# Substitutions in a helical minibinder against a bacterial HTH HARE-type domain-containing protein

The starting design was a 69-residue minibinder that lay against a bacterial HTH HARE-type domain-containing protein through two helices and the loop between them. All structures, and all gains, losses and neutral effects described here, were computed rather than measured.

Target: MTWRKAIDKVLGSSPTPLHYNEITQRIIEEGLRQKLGATPAATVNAQIAVSIKREGAKSPYIRVSNETSWGRVALRTTTLYLSDAPAQRAEIP

Starting design: SREIRRLGDIIYRLSEQLVAADEQDDRNAEGRGRDPVVIRLEEQLAREIKYNDGLLARAQAAEAARQNQ

Predicted complex (target, then binder):
Amino acid sequence: MTWRKAIDKVLGSSPTPLHYNEITQRIIEEGLRQKLGATPAATVNAQIAVSIKREGAKSPYIRVSNETSWGRVALRTTTLYLSDAPAQRAEIP
Amino acid sequence: SREIRRLGDIIYRLSEQLVAADEQDDRNAEGRGRDPVVIRLEEQLAREIKYNDGLLARAQAAEAARQNQ
């Protein structure tokens, strides 16, 4: 499957945000990609970054920053269901 | 700061190149080999991301100092 589909599958199975290194490890463990480079985590991060930048609100990914790391990523739908933060933010412009 | 913005642009452009190269490499499944361009871009991007993480931490500290001025 494509990188995008593999990332979606891993994040969809996770109840919490995952660092792109953790996403990559799960993709490898589950055998979702047959062709891997030496540093597939950079490709995972690149796919997410390009999606967010190009697609904006249409991207299924959001970055979930905290004090310790900016590299955590979740599906937009997962964040809406699990967050105690104001998930009732006004409509996205 | 300027340096973080410059690095962010570099990282985004490398990310675009890597995504495009990886998609083409996926289409060229006939060889089954990894495209050396994909390997090189992945390694370069990983280094830039790690460097940028360090600069972001320093920029947060500098911003706090500026607010105290």
């Amino acid at each position: 499957m494509t990188w995008r589909k593999a990332i979606d599958k891993v994040l969809g199975s996770s109840p919490t945000p995952l660092h792109y290194n953790e996403i990559t490890q799960r993709i490898i463990e589950e055998g979702l990609r047959q062709k891997l480079g030496a540093t597939p985590a950079a490709t995972v991060n690149a796919q997410i970054a390009v999606s967010i930048k190009r697609e904006g609100a249409k991207s299924p990914y959001i970055r979930v920053s905290n004090e310790t790391s900016w590299g955590r990523v979740a599906l937009r739908t997962t964040t809406l269901y699990l967050s105690d933060a104001p998930a009732q933010r006004a409509e996205i412009p | 700061s300027r340096e973080i913005r410059r690095l962010g642009d570099i990282i985004y452009r490398l990310s675009e190149q890597l995504v495009a190269a990886d998609e083409q490499d996926d289409r060229n499944a006939e060889g089954r080999g990894r495209d050396p361009v994909v390997i090189r871009l992945e390694e370069q991007l990983a280094r830039e991301i790690k460097y940028n993480d360090g600069l972001l931490a320093r920029a947060q500290a500098a911003e706090a100092a500026r607010q105290n001025q």

On the binder's first helix, Y12, S15, L18 and V19 lay along a helical stretch of the target bearing T43, A46, Q47, V50 and K53. Binder E16, D25 and D26 formed salt bridges with target R54, K35 and R33, respectively, and D22 hydrogen-bonded to target W3. The second helix reached target T43 through E42, A42 through L45, Y20 and N45 through I49, and W70 through D53 and L56.

Each mutant was made from and compared with the template, the best design at that point.

## E to M at position 42

Binder E42, in the second helix, hydrogen-bonded to target T43 and rested against it. Carrying M here, the binder was predicted to bind far more strongly, and this mutant became the template.

M42 lay against A38 in a target loop, and the pose shifted. Binder D9 gained a salt bridge with target K53 and Y12 engaged R54, while the L18–T43 and V19–V50 contacts and D25's backbone hydrogen bond to K35 were lost. A flexible nonpolar side chain probably suits this spot better than a carboxylate, which is costly to strip of water, although the shift may also have contributed.

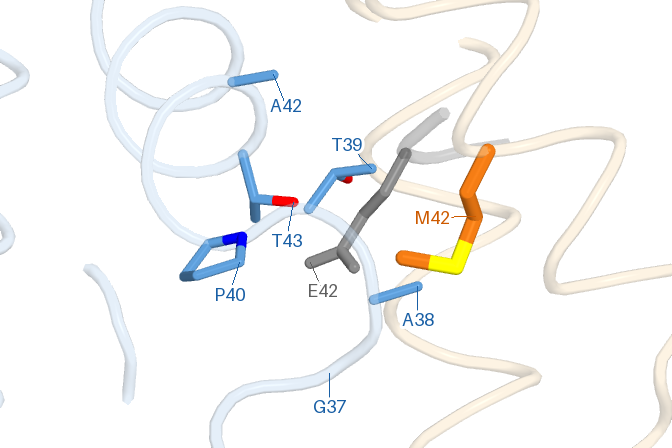
E to M at position 42 beside target A38, T39 and T43, with the old side chain in gray, the new one in orange and target residues in blue. Each close-up shows one of several predicted models, with close polar atoms joined by dashes; some don't hold up in repeat predictions, and the text doesn't count them.

## A to G at position 29

Binder A29, in the first helix, rested against target K35. With G in its place, predicted binding was much looser, and the template was kept.

No reliable binding pose emerged. Glycine removes the methyl group that met K35 and tends to destabilize helices, either of which could account for the result.

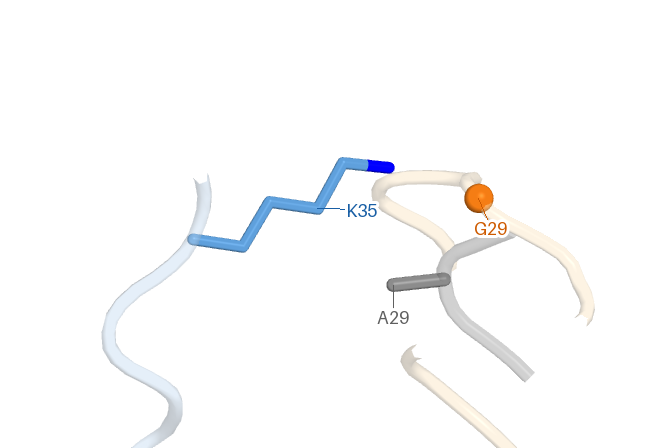
A to G at position 29 near target K35, with the mutant overlaid on the template's pose.

## D to Y at position 22

Binder D22 hydrogen-bonded to target W3 and sat against T43. Substituting Y was a large loss for computed binding and was not adopted.

Y22 hydrogen-bonded to W3 and R33 and lay against W3 and T43, and binder D53 gained a hydrogen bond to target Y20. However, binder Y12 lost its hold on R54, and D26 its salt bridge with R33. The bulky ring may have made its local contacts at the expense of the fit elsewhere.

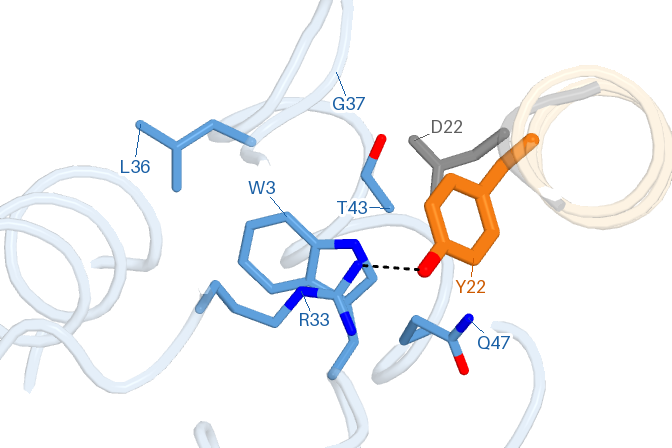
D to Y at position 22 among target W3, R33 and T43.

## I to V at position 39

Binder I39, in the second helix, contacted target A38. The V mutant was probably about as strong a binder as the template, which was retained.

V39 still reached A38, suggesting that isoleucine's extra carbon added little.

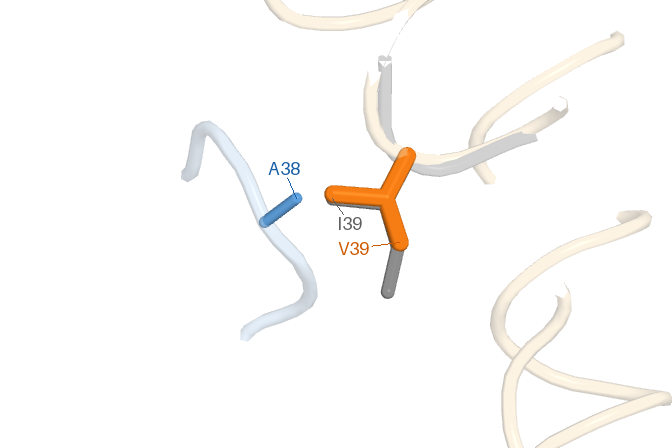
I to V at position 39 beside target A38.

## A to N at position 29 and Q to T at position 60

Binder A29 touched target K35, whereas Q60, in the second helix, had no consistent partner on the target. With both substitutions, the binder was expected to hold the target far more loosely, and neither was kept.

The mutant could not be placed with confidence. Asparagine and threonine both favor helices less than the residues they replaced. A helix-forming preference at position 29 would also fit the glycine result, but the two substitutions were not separated.

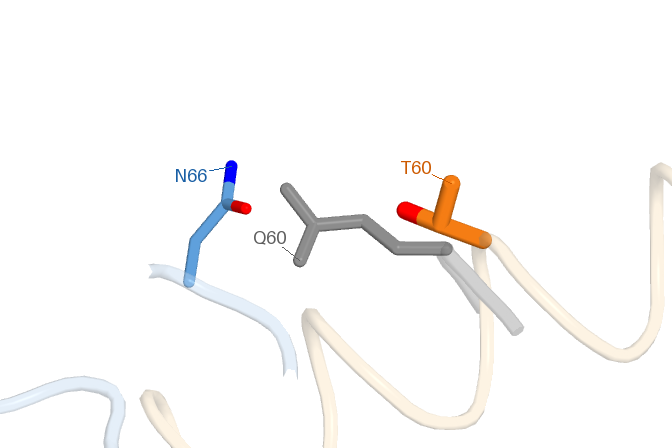
Q to T at position 60 near target N66, with the mutant overlaid on the template's pose.

## Y to V at position 12

Binder Y12 lay across target V50, K53 and R54 and hydrogen-bonded to R54. The change to V was roughly neutral for predicted binding, leaving the template unchanged.

V12 touched only K53, while binder E16 came to rest on V50. The tyrosine's ring and hydroxyl thus appeared dispensable, perhaps because E16 partly compensated.

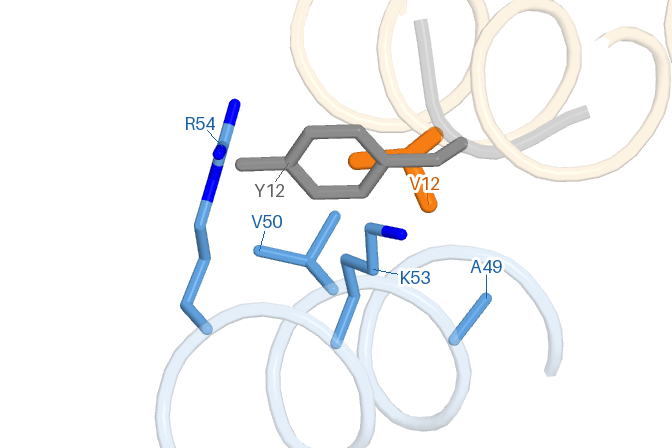
Y to V at position 12 facing target V50, K53 and R54.

## L to M at position 18 and I to L at position 39

Binder L18 contacted target A42 and A46, and I39 contacted A38. Carrying both substitutions, the binder was probably weaker than the template, and the pair was dropped.

M18 kept only A46, and L39 merely grazed A38. Binder R34 also came close to target K35, bringing positive charges together. Poorer nonpolar packing and this repulsion may both have mattered, and neither substitution could be singled out.

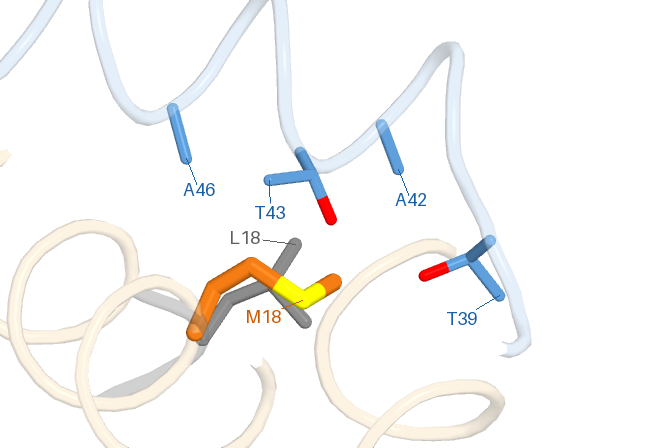
L to M at position 18 near target A42, T43 and A46.

## D to E at position 25

In the template, binder D25 only brushed target G37 and A38. With E, the modelled binder held the target about as tightly as before, and D was retained.

E25 was equally marginal. Lengthening the side chain while keeping its charge apparently brought no new partner within reach.

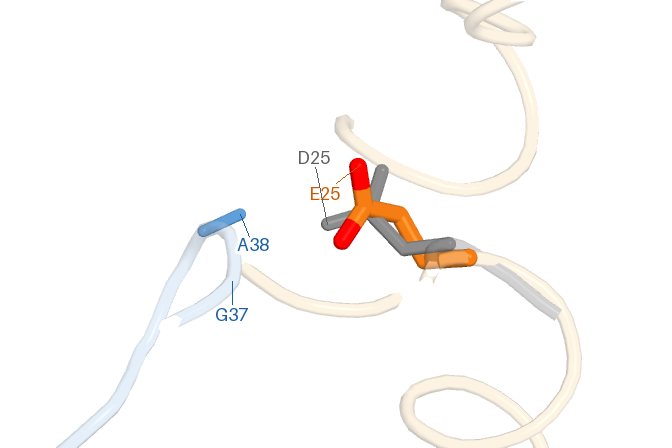
D to E at position 25 beside target G37 and A38.

## Y to R at position 12 and D to Y at position 22

Binder Y12 engaged target V50, K53 and R54, and D22 engaged W3 and T43. Together, the substitutions were a large predicted loss for binding and were discarded.

No dependable pose was obtained. Y22 had already been strongly unfavorable alone, so the effect of R12 remained uncertain, although an arginine might be repelled by target K53 and R54.

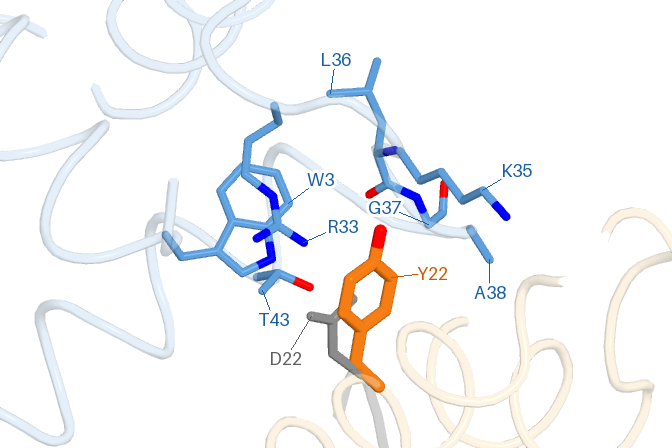
D to Y at position 22 near target W3, R33 and T43, with the double mutant overlaid on the template's pose.

## E to V at position 43

Binder E43, in the second helix, made only glancing contact with target T39. Carrying V, the binder was probably little different in affinity, and the template stayed.

V43 scarcely reached T39 either. Tolerance of so different a side chain suggested that the position was peripheral.

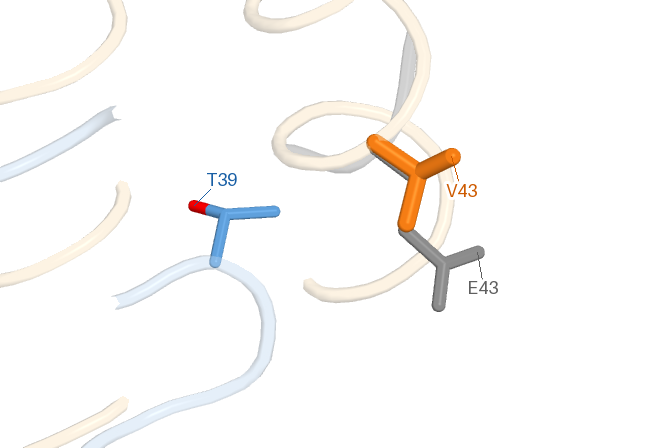
E to V at position 43 near target T39.

## S to V at position 15 and M to L at position 42

Binder S15 sat against target A46, and M42 against A38. The double mutant was computed to bind much more loosely and was rejected.

Its position on the target was uncertain. Both substitutions introduced branching, which might crowd A46 or spoil the fit at A38, but either could have been responsible.

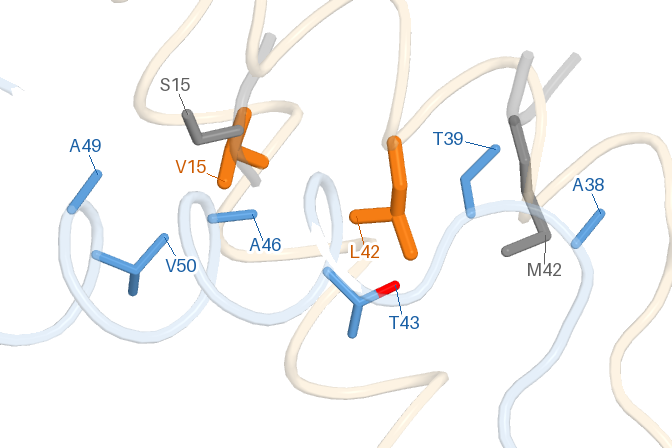
S to V at position 15 and M to L at position 42, with target A38, T39 and A46 and the mutant overlaid on the template's pose.

## M to K at position 42

Binder M42 rested on target A38. Replacing it with K was a large loss for modelled binding, so M remained.

K42 lost A38 and only skimmed G37 and T39. Lysine is also long and unbranched, so its charged tip was the likely problem. With the glutamate result, this suggested that the site disfavored charge of either sign.

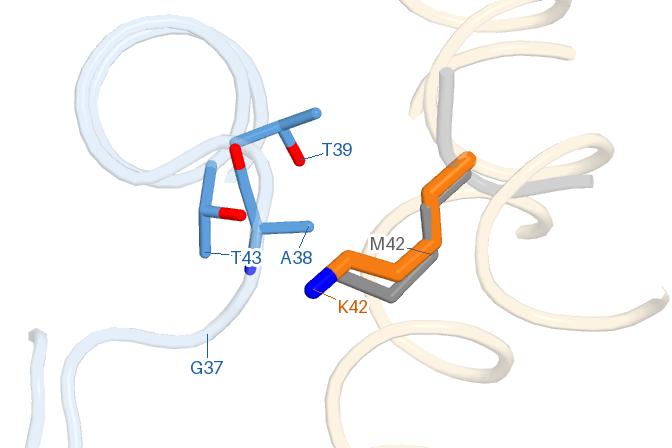
M to K at position 42 beside target G37, A38 and T39.

## Y to M at position 12 and E to A at position 30

Binder Y12 covered target V50, K53 and R54, while E30, in the first helix, lay just within reach of K35. Carrying both substitutions, the binder was probably far weaker, and neither was carried forward.

No convincing pose was found. Since valine had been tolerated at position 12, loss of the ring alone was an unlikely explanation. Removing a negative charge near K35 may have contributed, but was not tested separately.

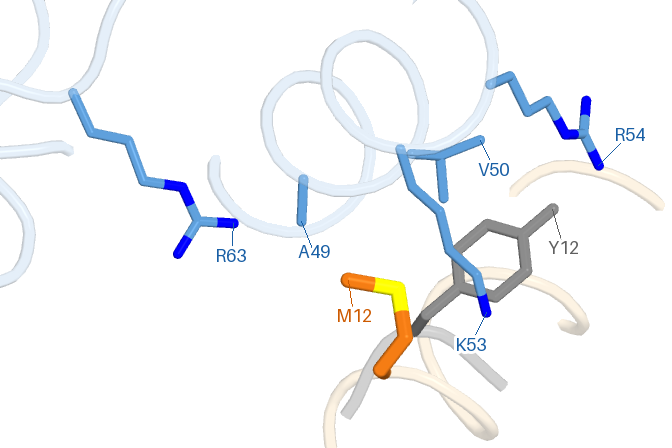
Y to M at position 12 facing target V50, K53 and R54.

## Y to W at position 12

The ring of binder Y12 lay on target V50, K53 and R54, and the residue hydrogen-bonded to R54. With W, predicted binding was far looser, and the template was kept.

The mutant had no well-defined pose. As the smaller valine had been accepted without that hydrogen bond, the bulk or shape of the indole was the more likely cause.

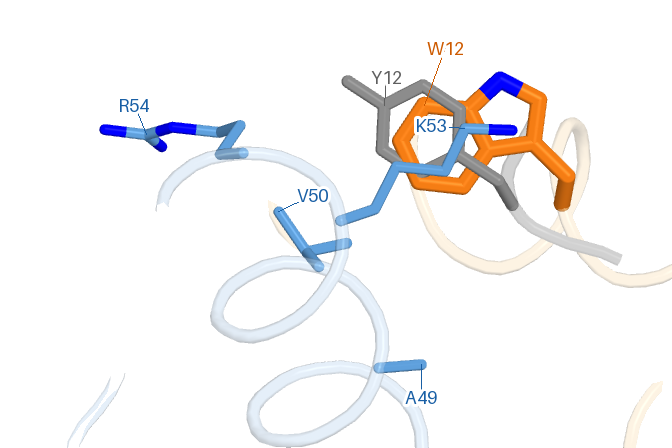
Y to W at position 12 near target V50, K53 and R54.

## V to I at position 19

Binder V19, in the first helix, contacted target A46 and Q47. The change to I was a gain for predicted binding, and this mutant became the template.

I19 kept those contacts and also reached V50, although binder L18 lost touch with A46. The added carbon probably filled space against this largely nonpolar patch while preserving valine's branched shape.

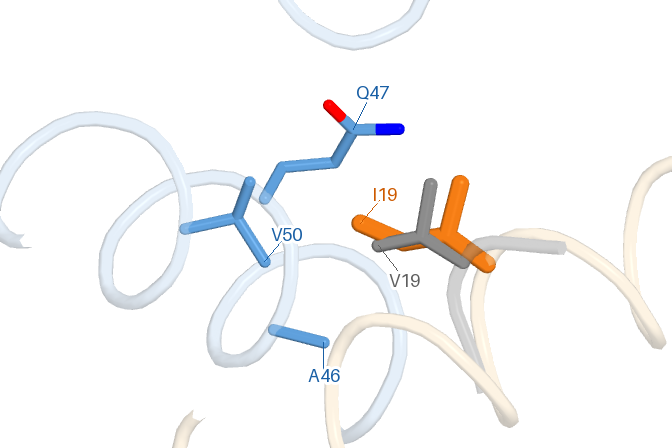
V to I at position 19 against target A46, Q47 and V50.

## M to Q at position 42

Binder M42 still lay against target A38. Carrying Q, the binder was probably much weaker than the template, and M was again retained.

Q42 hydrogen-bonded to the backbone of target L36, A38 and T39, as well as to T43, and lay against G37 and T39. The L18–T43 contact and D25's bonds to K35 returned, while the D9–K53 salt bridge and the packing of Y12 on R54 and D22 on T43 disappeared. This partly resembled the starting arrangement with glutamate. The new hydrogen bonds may not have repaid the cost of burying an amide, suggesting that even uncharged polar groups suited the site poorly.

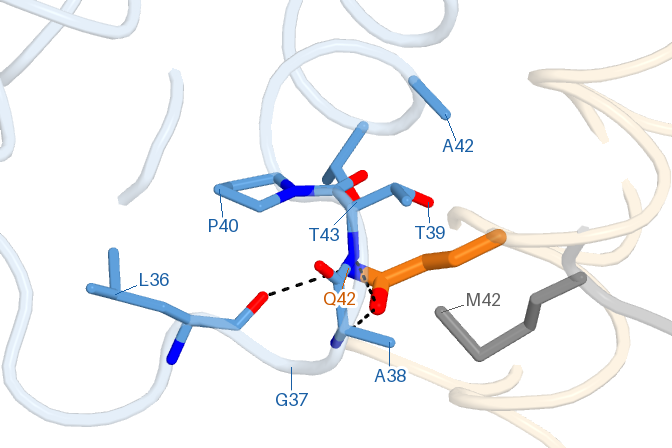
M to Q at position 42 among target L36, G37, A38, T39 and T43.

## D to P at position 22

Binder D22, within the first helix, hydrogen-bonded to target W3 and touched T43. With P, the binder was expected to bind far more loosely, and the substitution was not kept.

No trustworthy pose resulted. Proline's side chain cannot hydrogen-bond to W3, and its ring probably distorted the helix that supplied much of the interface.

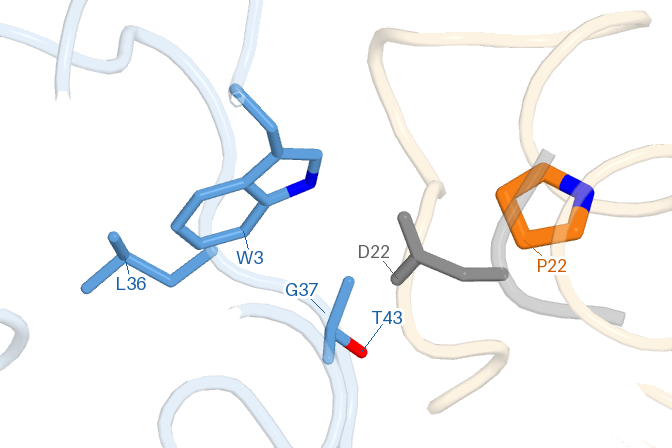
D to P at position 22 near target W3 and T43, with the mutant overlaid on the template's pose.

## E to D at position 16 and D to N at position 26

In the current template, binder E16 formed a salt bridge with target R54, and D26 with K35. The pair of substitutions was a gain for computed binding, and both were adopted.

The shorter D16 preserved the bridge to R54. N26 rested against K35 without a charge pairing, and binder D25 gained a hydrogen bond to the backbone of target A38. Removing one charge from this acidic stretch may have let it settle against the target loop, but neither substitution could be credited alone.

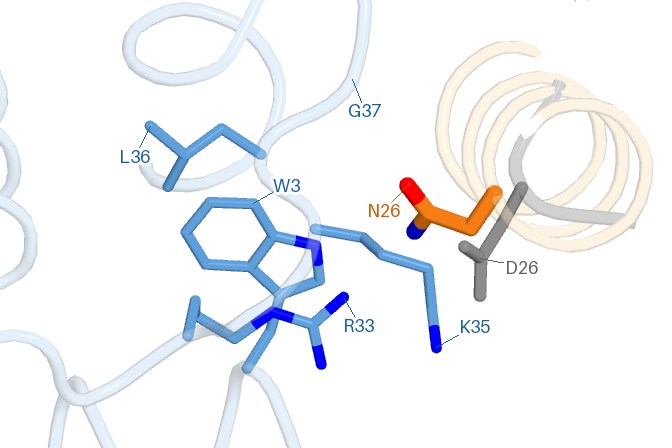
D to N at position 26 near target R33, K35 and L36.

## The final design and what the target favors

The last template was the best design overall, with a confidently modelled interface and far stronger predicted binding than the start. It carried E to M at position 42, V to I at position 19, E to D at position 16 and D to N at position 26.

Final design: SREIRRLGDIIYRLSDQLIAADEQDNRNAEGRGRDPVVIRLMEQLAREIKYNDGLLARAQAAEAARQNQ

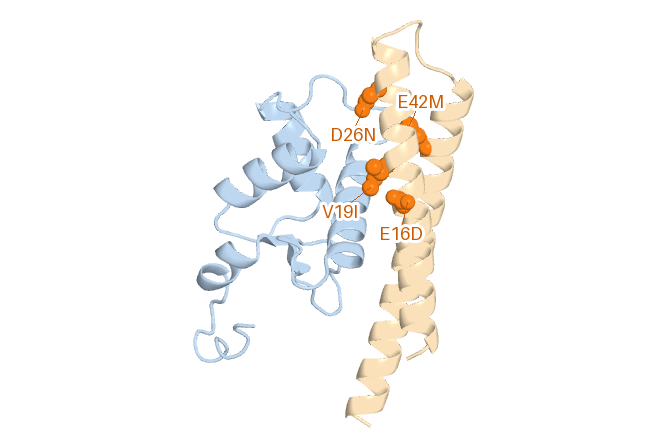
The final complex, with the target in pale blue, the binder in pale orange and the side chains that differ from the start as orange spheres.

The predictions favored nonpolar packing at two binder positions: methionine at 42 against target A38, and isoleucine at 19 against A46, Q47 and V50. They also favored keeping aspartate at 22 beside target W3 and T43, alanine at 29, and tyrosine or the smaller valine at 12.

In the final model, acidic binder residues met the target's basic side chains, with D9 at K53, D16 at R54 and E30 at K35, although position 26 did not need a charge. Binder S15 and L18 lay against target A46 and A42, and D53 engaged N45 and W70, but none of these was varied alone. Positions 25, 39 and 43 accepted glutamate, valine and valine, respectively, without predicted benefit.

The predictions argued against charged or polar side chains at binder position 42, even when they added hydrogen bonds, against larger aromatic side chains at 12 and 22, and against proline at 22 or glycine at 29 within the first helix.